The starting design was an antibody Fv modelled against a type 11 methyltransferase from Flavobacteriales, with its heavy-chain loops lying across a lysine-rich helix and its light-chain CDR-L3 reaching the target's C-terminus. All structures and binding effects described here were computed, not measured.

Target: MDQRIVQSQINNVATIKGSEKTVNLPENSVDKILMVDVYHEFSFPVEMIASIKKALKADGKIYLIEYRAEDSSVPIKEVHKMSEKQAVKEMKAAGFKLESNSTNLPWQHCMVFVRQ

Starting design: VH: QVQLKESGPGLVAPSQSLSITCTVSGFSLTDYDVNWIRQPPGKGLEWLGMILTEDIKVYNSALKSRLSITKDNSKSQVFLKMNSLQTDDTARYYCAREEIDDNLQEYFDYWGQGTLVTVSA VL: DIQMTQTTSSLSASLGDRVTISCRASHDISNFLNWYQQKPDGTLKLLIYYANKLYSGVPSRFSGSGSGTDYSLTISNLEQEDVATYFCQQMYILPSTFGGGTKLEIK

The two are predicted to dock like this:
Amino acid sequence: MDQRIVQSQINNVATIKGSEKTVNLPENSVDKILMVDVYHEFSFPVEMIASIKKALKADGKIYLIEYRAEDSSVPIKEVHKMSEKQAVKEMKAAGFKLESNSTNLPWQHCMVFVRQ
Amino acid sequence: QVQLKESGPGLVAPSQSLSITCTVSGFSLTDYDVNWIRQPPGKGLEWLGMILTEDIKVYNSALKSRLSITKDNSKSQVFLKMNSLQTDDTARYYCAREEIDDNLQEYFDYWGQGTLVTVSA
Amino acid sequence: DIQMTQTTSSLSASLGDRVTISCRASHDISNFLNWYQQKPDGTLKLLIYYANKLYSGVPSRFSGSGSGTDYSLTISNLEQEDVATYFCQQMYILPSTFGGGTKLEIK
Repeated sequence: MDQRIVQSQINNVATIKGSEKTVNLPENSVDKILMVDVYHEFSFPVEMIASIKKALKADGKIYLIEYRAEDSSVPIKEVHKMSEKQAVKEMKAAGFKLESNSTNLPWQHCMVFVRQ
Repeated sequence: QVQLKESGPGLVAPSQSLSITCTVSGFSLTDYDVNWIRQPPGKGLEWLGMILTEDIKVYNSALKSRLSITKDNSKSQVFLKMNSLQTDDTARYYCAREEIDDNLQEYFDYWGQGTLVTVSA
Repeated sequence: DIQMTQTTSSLSASLGDRVTISCRASHDISNFLNWYQQKPDGTLKLLIYYANKLYSGVPSRFSGSGSGTDYSLTISNLEQEDVATYFCQQMYILPSTFGGGTKLEIK
């Protein structure tokens, strides 16, 4: 399965094709991790988010962008959508809390998670 | 009608394992998360852990890795296993259904009646 | 972990009284606080969620208030059926934690 995770550091952006279980990044090495329409497709989401948590600095943030399951007018298959409630429940189980959900995208949640 | 009911062994010897079954009706385990809570006699409530609809499990770290929560969606059953029992594991054990509101607050809207487990030599 | 404290463990009141039960969190829990009633037979029921939202079917004499770290459950016009132990619960972060409970008795 082809999974893409974008990490961001000062003045640099790297894209990483995730393994099935790990991002293969050094501990405490990244400030931000961006996941665009990929989280709902992870084969091993618990293991992958745990790996991301290890790579993330203590004050680092996860940006989770997913199509809104709450909005039937969003023109995409339901299996490719995710609700805010479901994302919050799964990320909370992984030790993250929702900091914000911006409504500036026409069809997607733009959720920001931080360590709880 | 939404119902949860715990079924457990009653009396268990120290160092043995506890197995409790929560049988649910009136809702599907594919739609709702389930939590486990216990209460020692005369004491307060302690959250043990939960299982999400996606089969993701979270455990109270204070109980270390003595806990295992599993489920069988087709049988409408959630299972709690606790290893290496001690006398201070004597408690009434509850399962509860979790709901989430529009403010993203989770709460336990339905509880089982609880089952007493006594750990005694 | 967030610690929840109910400093009053036992409370005695008369029928028709107005009683208030306090609950304090060790950290700001942003109204992610629930109240439960435990009857003497051990049966638990939800009363209040999100600090002040009355759960469906709960009598309107129950109300919740507070914010930040300090929360209260108020029972107006106390009735015999209100003999119970009352627990607060935070669901802001895991592990979820409960207050120690406040046992309400009628004189």

Numbering is sequential along each chain; antibody residues are marked heavy or light, and all others are the target's. Heavy D102, D33 and E106 formed salt bridges with K85, K89 and K92, respectively, while heavy L52, I56, V58, I100 and L104 provided nonpolar packing.

The first design combined heavy D33Y and light Y92N. The aspartate had paired with K89, and the tyrosine had grazed K92 and K97. Predicted affinity was essentially unchanged, and neither mutation was kept. Heavy Y33 lay against K89 and hydrogen-bonded to Q86, while heavy E98 took up a salt bridge with K89, perhaps compensating for the one lost.

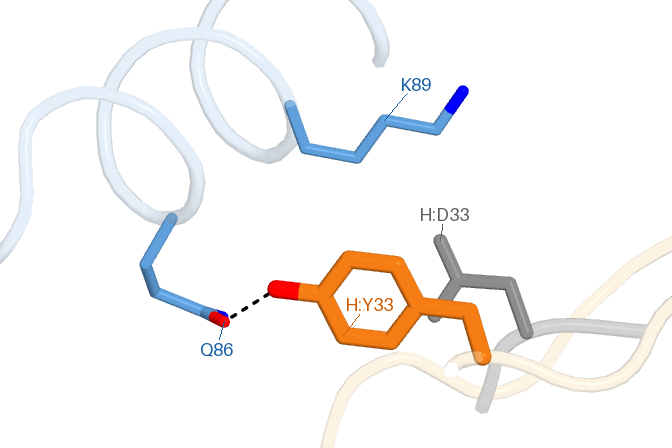
Heavy D33Y beside Q86 and K89, with the old side chain gray, the new one orange and target residues blue. Only one of the repeated predictions is pictured each time, with dashes for its possible hydrogen bonds; the text follows the consensus of the predictions, so the two can differ.

Heavy E54L and heavy D101R replaced one carboxylate close to the like-charged E90 and another that brushed K85. This design was predicted to bind far worse. It could not be placed reliably on the target, leaving the cause unclear, but relieving the repulsion from E90 was evidently not enough.

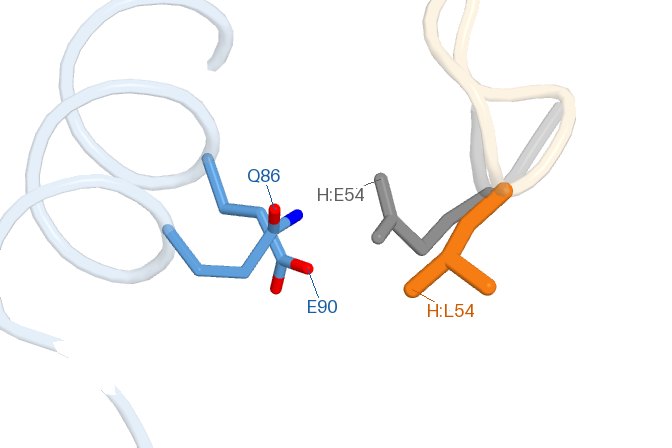
Heavy E54L, overlaid on the earlier pose, near Q86 and E90.

Heavy D101S changed the same peripheral aspartate, while light L94Q replaced a leucine that rested on K92 and made a backbone hydrogen bond to Q116. The pair was expected neither to help nor to hurt, and was dropped. Glutamine preserved both contacts, suggesting that they did not require leucine.

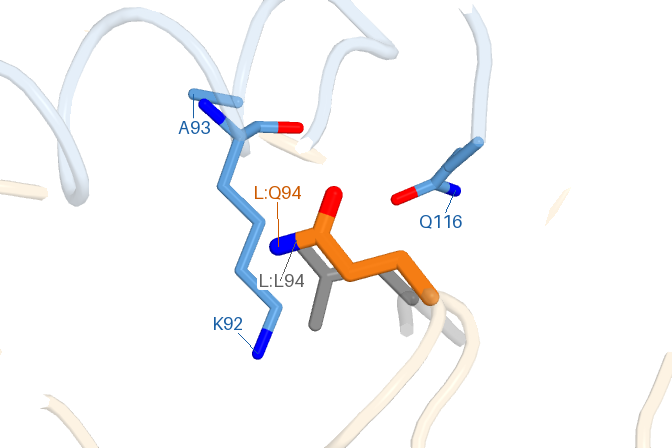
Light L94Q with K92, A93 and Q116.

Heavy L52F enlarged a leucine lying against K89, E90 and A93, and heavy L104A shortened one covering E84, K85 and V88. Predicted affinity was much lower. No dependable pose emerged; crowding by the ring and lost packing at the alanine were both plausible causes.

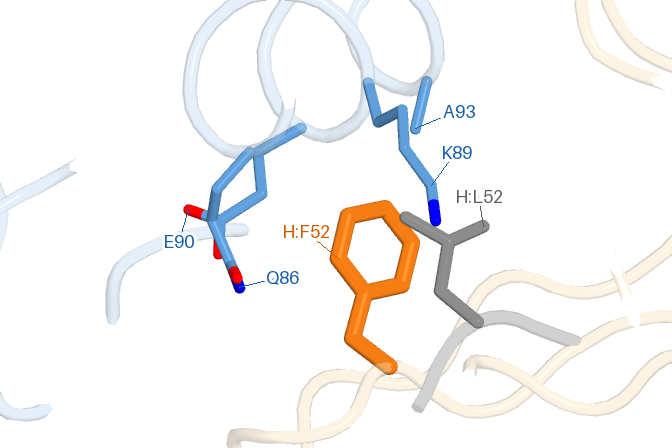
Heavy L52F with Q86, K89, E90 and A93.

Heavy L52Q put an amide at the same packing site, and heavy E98D shortened a glutamate that scarcely reached K89. By the model, this design was far less likely to bind. Its placement was uncertain, though a polar group may have been a poor substitute for leucine against the helix.

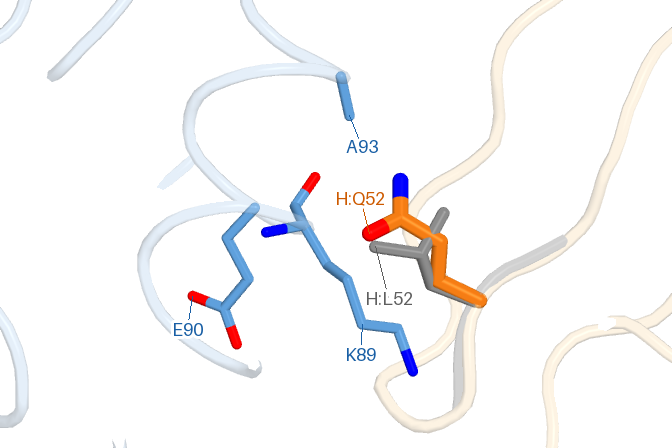
Heavy L52Q, overlaid on the earlier pose, near K89, E90 and A93.

Light Y92L and light L94V altered the tyrosine skirting K92 and K97 and the leucine contacting K92 and Q116. Together they were predicted to diminish binding sharply. There was no trustworthy complex to explain why, although the shorter, β-branched valine might have fitted the loop poorly.

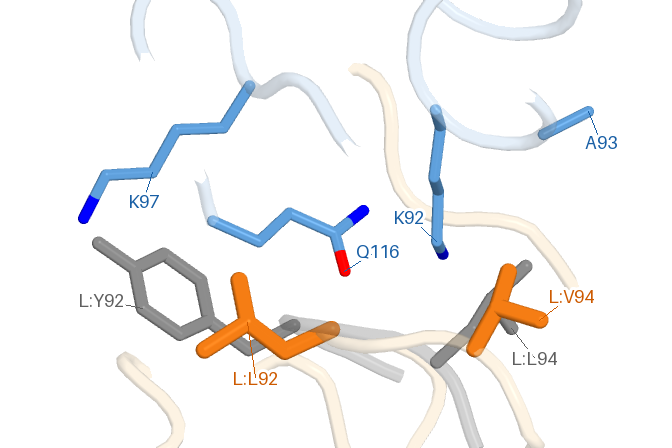
Light L94V and Y92L with K92, A93, K97 and Q116.

Heavy E54L, beside E90, was then paired with heavy E106K, which reversed the charge of the salt-bridge partner of K92. The combination was expected to hurt greatly. The pose was unresolved, but a lysine facing K92 would probably have turned attraction into repulsion.

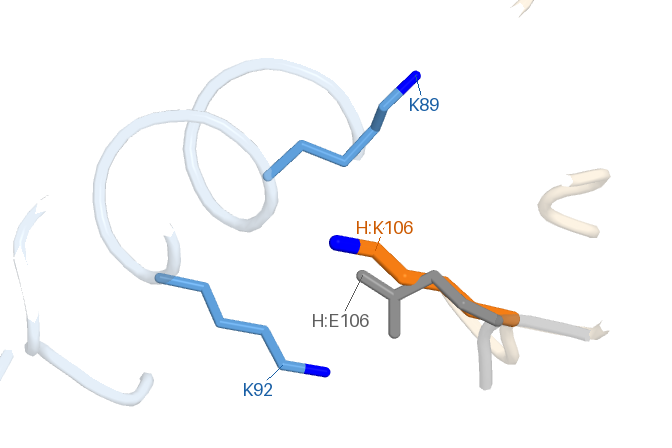
Heavy E106K, overlaid on the earlier pose, near K89 and K92.

Heavy T53D and heavy I100K replaced a threonine glancing off Q86 and an isoleucine that lay against K85 and K89, with a backbone hydrogen bond to K85. Predicted affinity was again far lower, so the start remained the best design so far. No reliable pose was found; a positive charge between two target lysines was a possible liability.

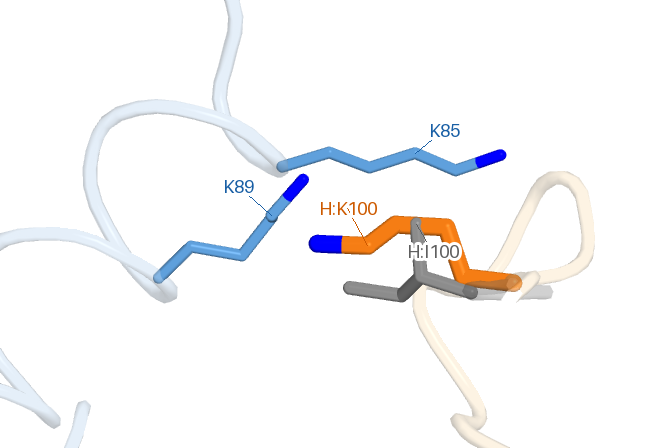
Heavy I100K, overlaid on the earlier pose, near K85 and K89.

Heavy E98D and light I93V each removed one carbon, from the glutamate at the edge of K89 and the isoleucine against Q116. This design was predicted to bind better and became the best design so far. Light V93 still met Q116, while heavy D98 had no lasting target contact. Heavy E106 gained packing against K89, and heavy I100 lost its backbone hydrogen bond to K85. These shifts did not clearly explain the gain.

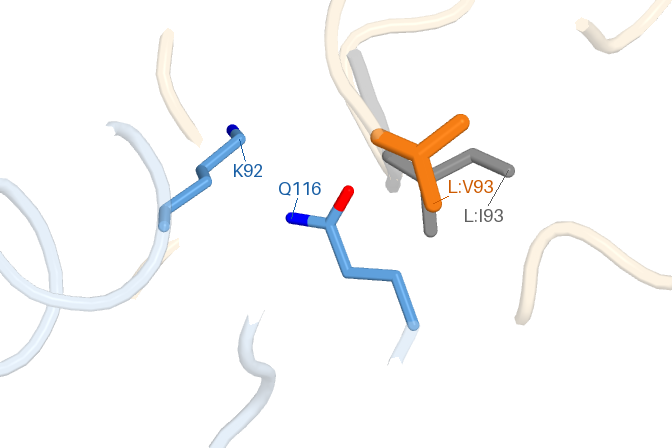
Light I93V with K92 and Q116.

On that background, heavy E54R replaced the glutamate now resting against E90, and light L94H replaced the leucine on K92. The mutations were predicted to boost binding, and both were carried forward. Heavy R54 formed a salt bridge with E90 and a hydrogen bond to the backbone of H40, while light H94 stayed against K92. Heavy D98 gained a salt bridge with K89, and heavy L52 lost contact with A93. Turning a like-charge pair into a complementary one was the likeliest reason, although neither mutation was tested alone.

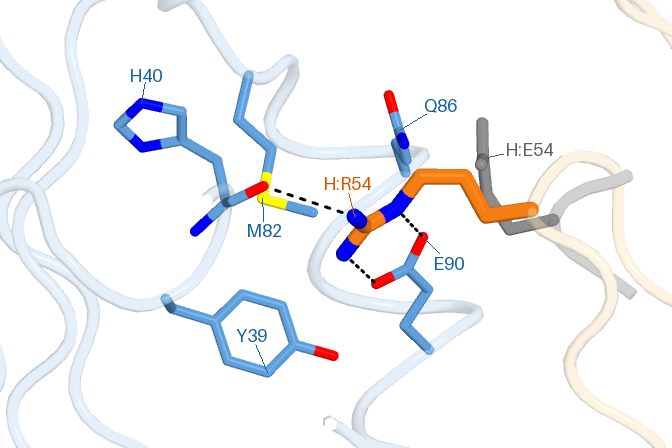
Heavy E54R with Y39, H40, M82, Q86 and E90.

Heavy D98Q neutralized the aspartate paired with K89, and heavy I100S shrank the isoleucine spanning K85 and K89. Predicted affinity was lower than for the best design so far. Heavy Q98 only grazed K89, and heavy S100 and E106 no longer packed against it, although heavy S100 and D101 gained backbone hydrogen bonds to K85. Looser packing around K89 may have outweighed those bonds.

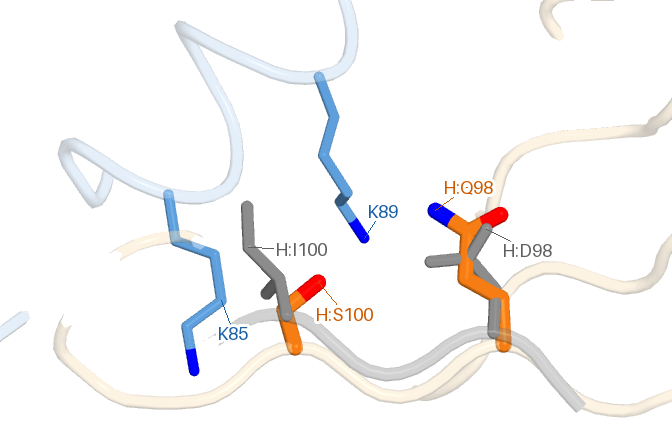
Heavy I100S and D98Q with K85 and K89.

Heavy L52A trimmed the leucine on K89 and E90, while heavy I100M exchanged the isoleucine on K85 and K89 for a longer chain. The pair was expected to hurt and was not kept. Methionine retained both lysine contacts, reached V88 and made a backbone hydrogen bond to K85, but alanine lost touch with the target. Among other rearrangements, heavy D33 lost its packing and salt bridge with K89. The space left by leucine may have unsettled this patch.

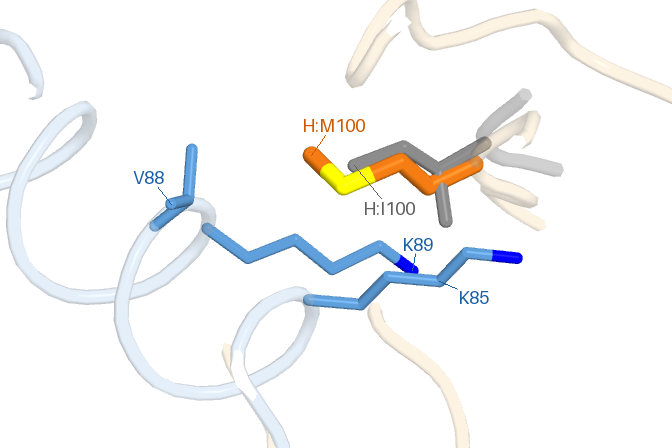
Heavy I100M with K85, V88 and K89.

The same truncation, heavy L52A, next accompanied light Y92G, at a tyrosine that by now made a backbone hydrogen bond to Q116. The model rated this design much less likely to bind. Heavy A52 again made no stable contact, and light G92 lost the hydrogen bond. Heavy R54 gained contacts with Y39, H40 and P45, apparently too little to offset the missing leucine and perhaps a more flexible light-chain loop.

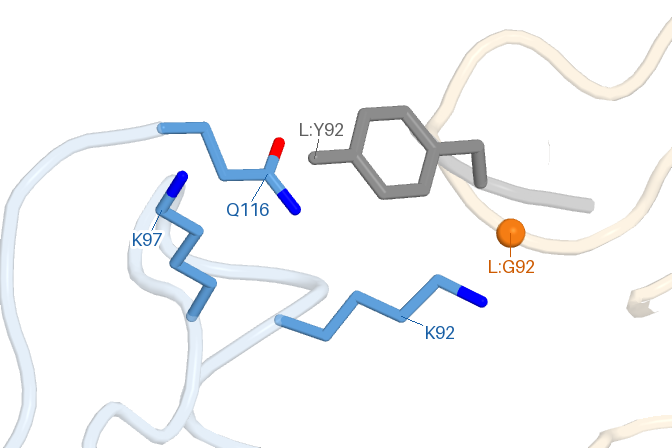
Light Y92G with K92, K97 and Q116.

Heavy D98T and heavy D101S removed the carboxylate bridging to K89 and the one skimming K85. Predicted affinity held roughly level, and the best design so far stood. Heavy T98 made no persistent contact, heavy R54 lost its bond to H40, and heavy I100 regained its backbone bond to K85. The salt bridge from heavy D98 thus seemed dispensable, possibly because heavy D33 already paired with K89.

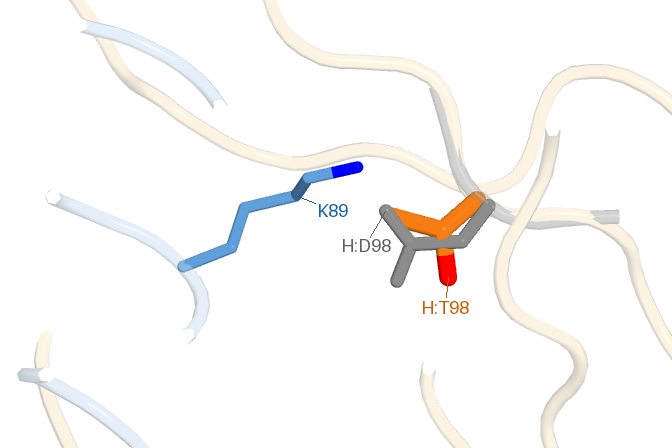
Heavy D98T with K89.

Light M91F and light Y92R changed residues that made backbone hydrogen bonds to K92 and Q116, respectively. The design was predicted to bind about equally well and was not adopted. Both bonds survived, and new packing of light F91 against K92 may have been cancelled by light R92 approaching the like-charged K97.

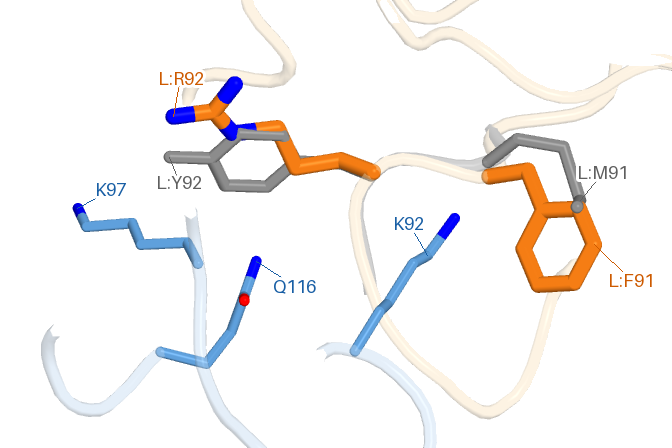
Light Y92R and M91F with K92, K97 and Q116.

Light Y92S and light V93L replaced the tyrosine whose backbone bonded to Q116 and the valine lying against that residue. Little change in binding was expected, and neither was retained. Serine lost the hydrogen bond while leucine kept the packing, suggesting that this bond contributed little.

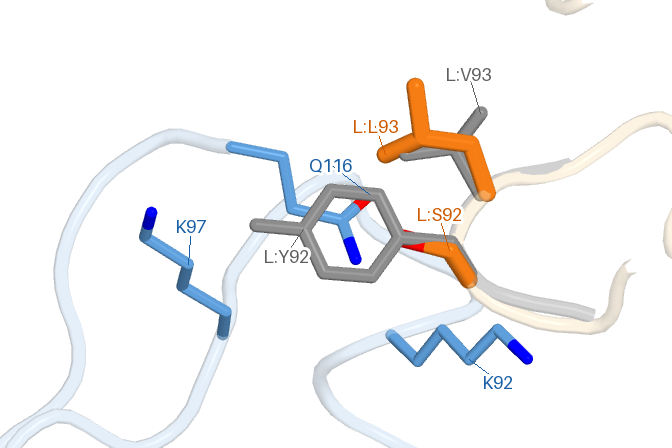
Light Y92S and V93L with K92, K97 and Q116.

The best design overall carried heavy E54R, heavy E98D, light I93V and light L94H. It was predicted to bind far better than the start, with a confidently modelled interface.

Final design: VH: QVQLKESGPGLVAPSQSLSITCTVSGFSLTDYDVNWIRQPPGKGLEWLGMILTRDIKVYNSALKSRLSITKDNSKSQVFLKMNSLQTDDTARYYCARDEIDDNLQEYFDYWGQGTLVTVSA VL: DIQMTQTTSSLSASLGDRVTISCRASHDISNFLNWYQQKPDGTLKLLIYYANKLYSGVPSRFSGSGSGTDYSLTISNLEQEDVATYFCQQMYVHPSTFGGGTKLEIK

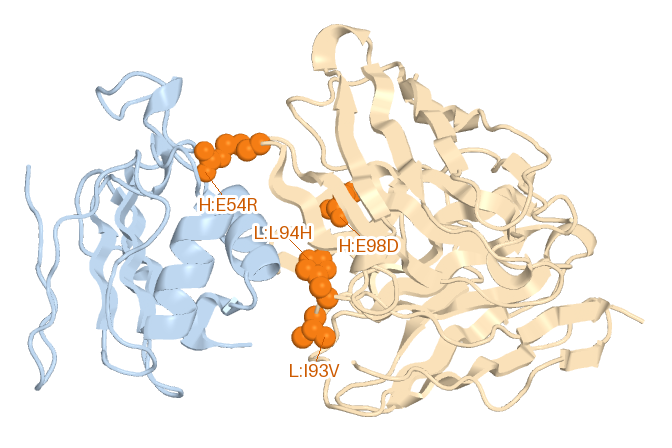
The final complex, with the target pale blue, the antibody pale orange and side chains that differ from the start as orange spheres.

Overall, the predictions favored matching the charges along the target helix while covering its nonpolar surfaces. Acids at heavy 102 and 106 met K85 and K92, and arginine at heavy 54 met E90. K89 paired with acids at heavy 33 and 98, either of which appeared replaceable while the other remained. Leucine at heavy 52 and 104 and isoleucine at heavy 100 supplied packing, supported by heavy I56 and V58. Every design altering one of those first three had lower predicted affinity, though always alongside a second mutation.

Light 91 to 94, which engaged K92 and Q116, tolerated more varied side chains. The predictions argued against lysine at heavy 100 or 106, leucine at heavy 54, and small, polar or aromatic replacements at heavy 52. Light Y92L with L94V, and light Y92G with heavy L52A, were also disfavored as pairs.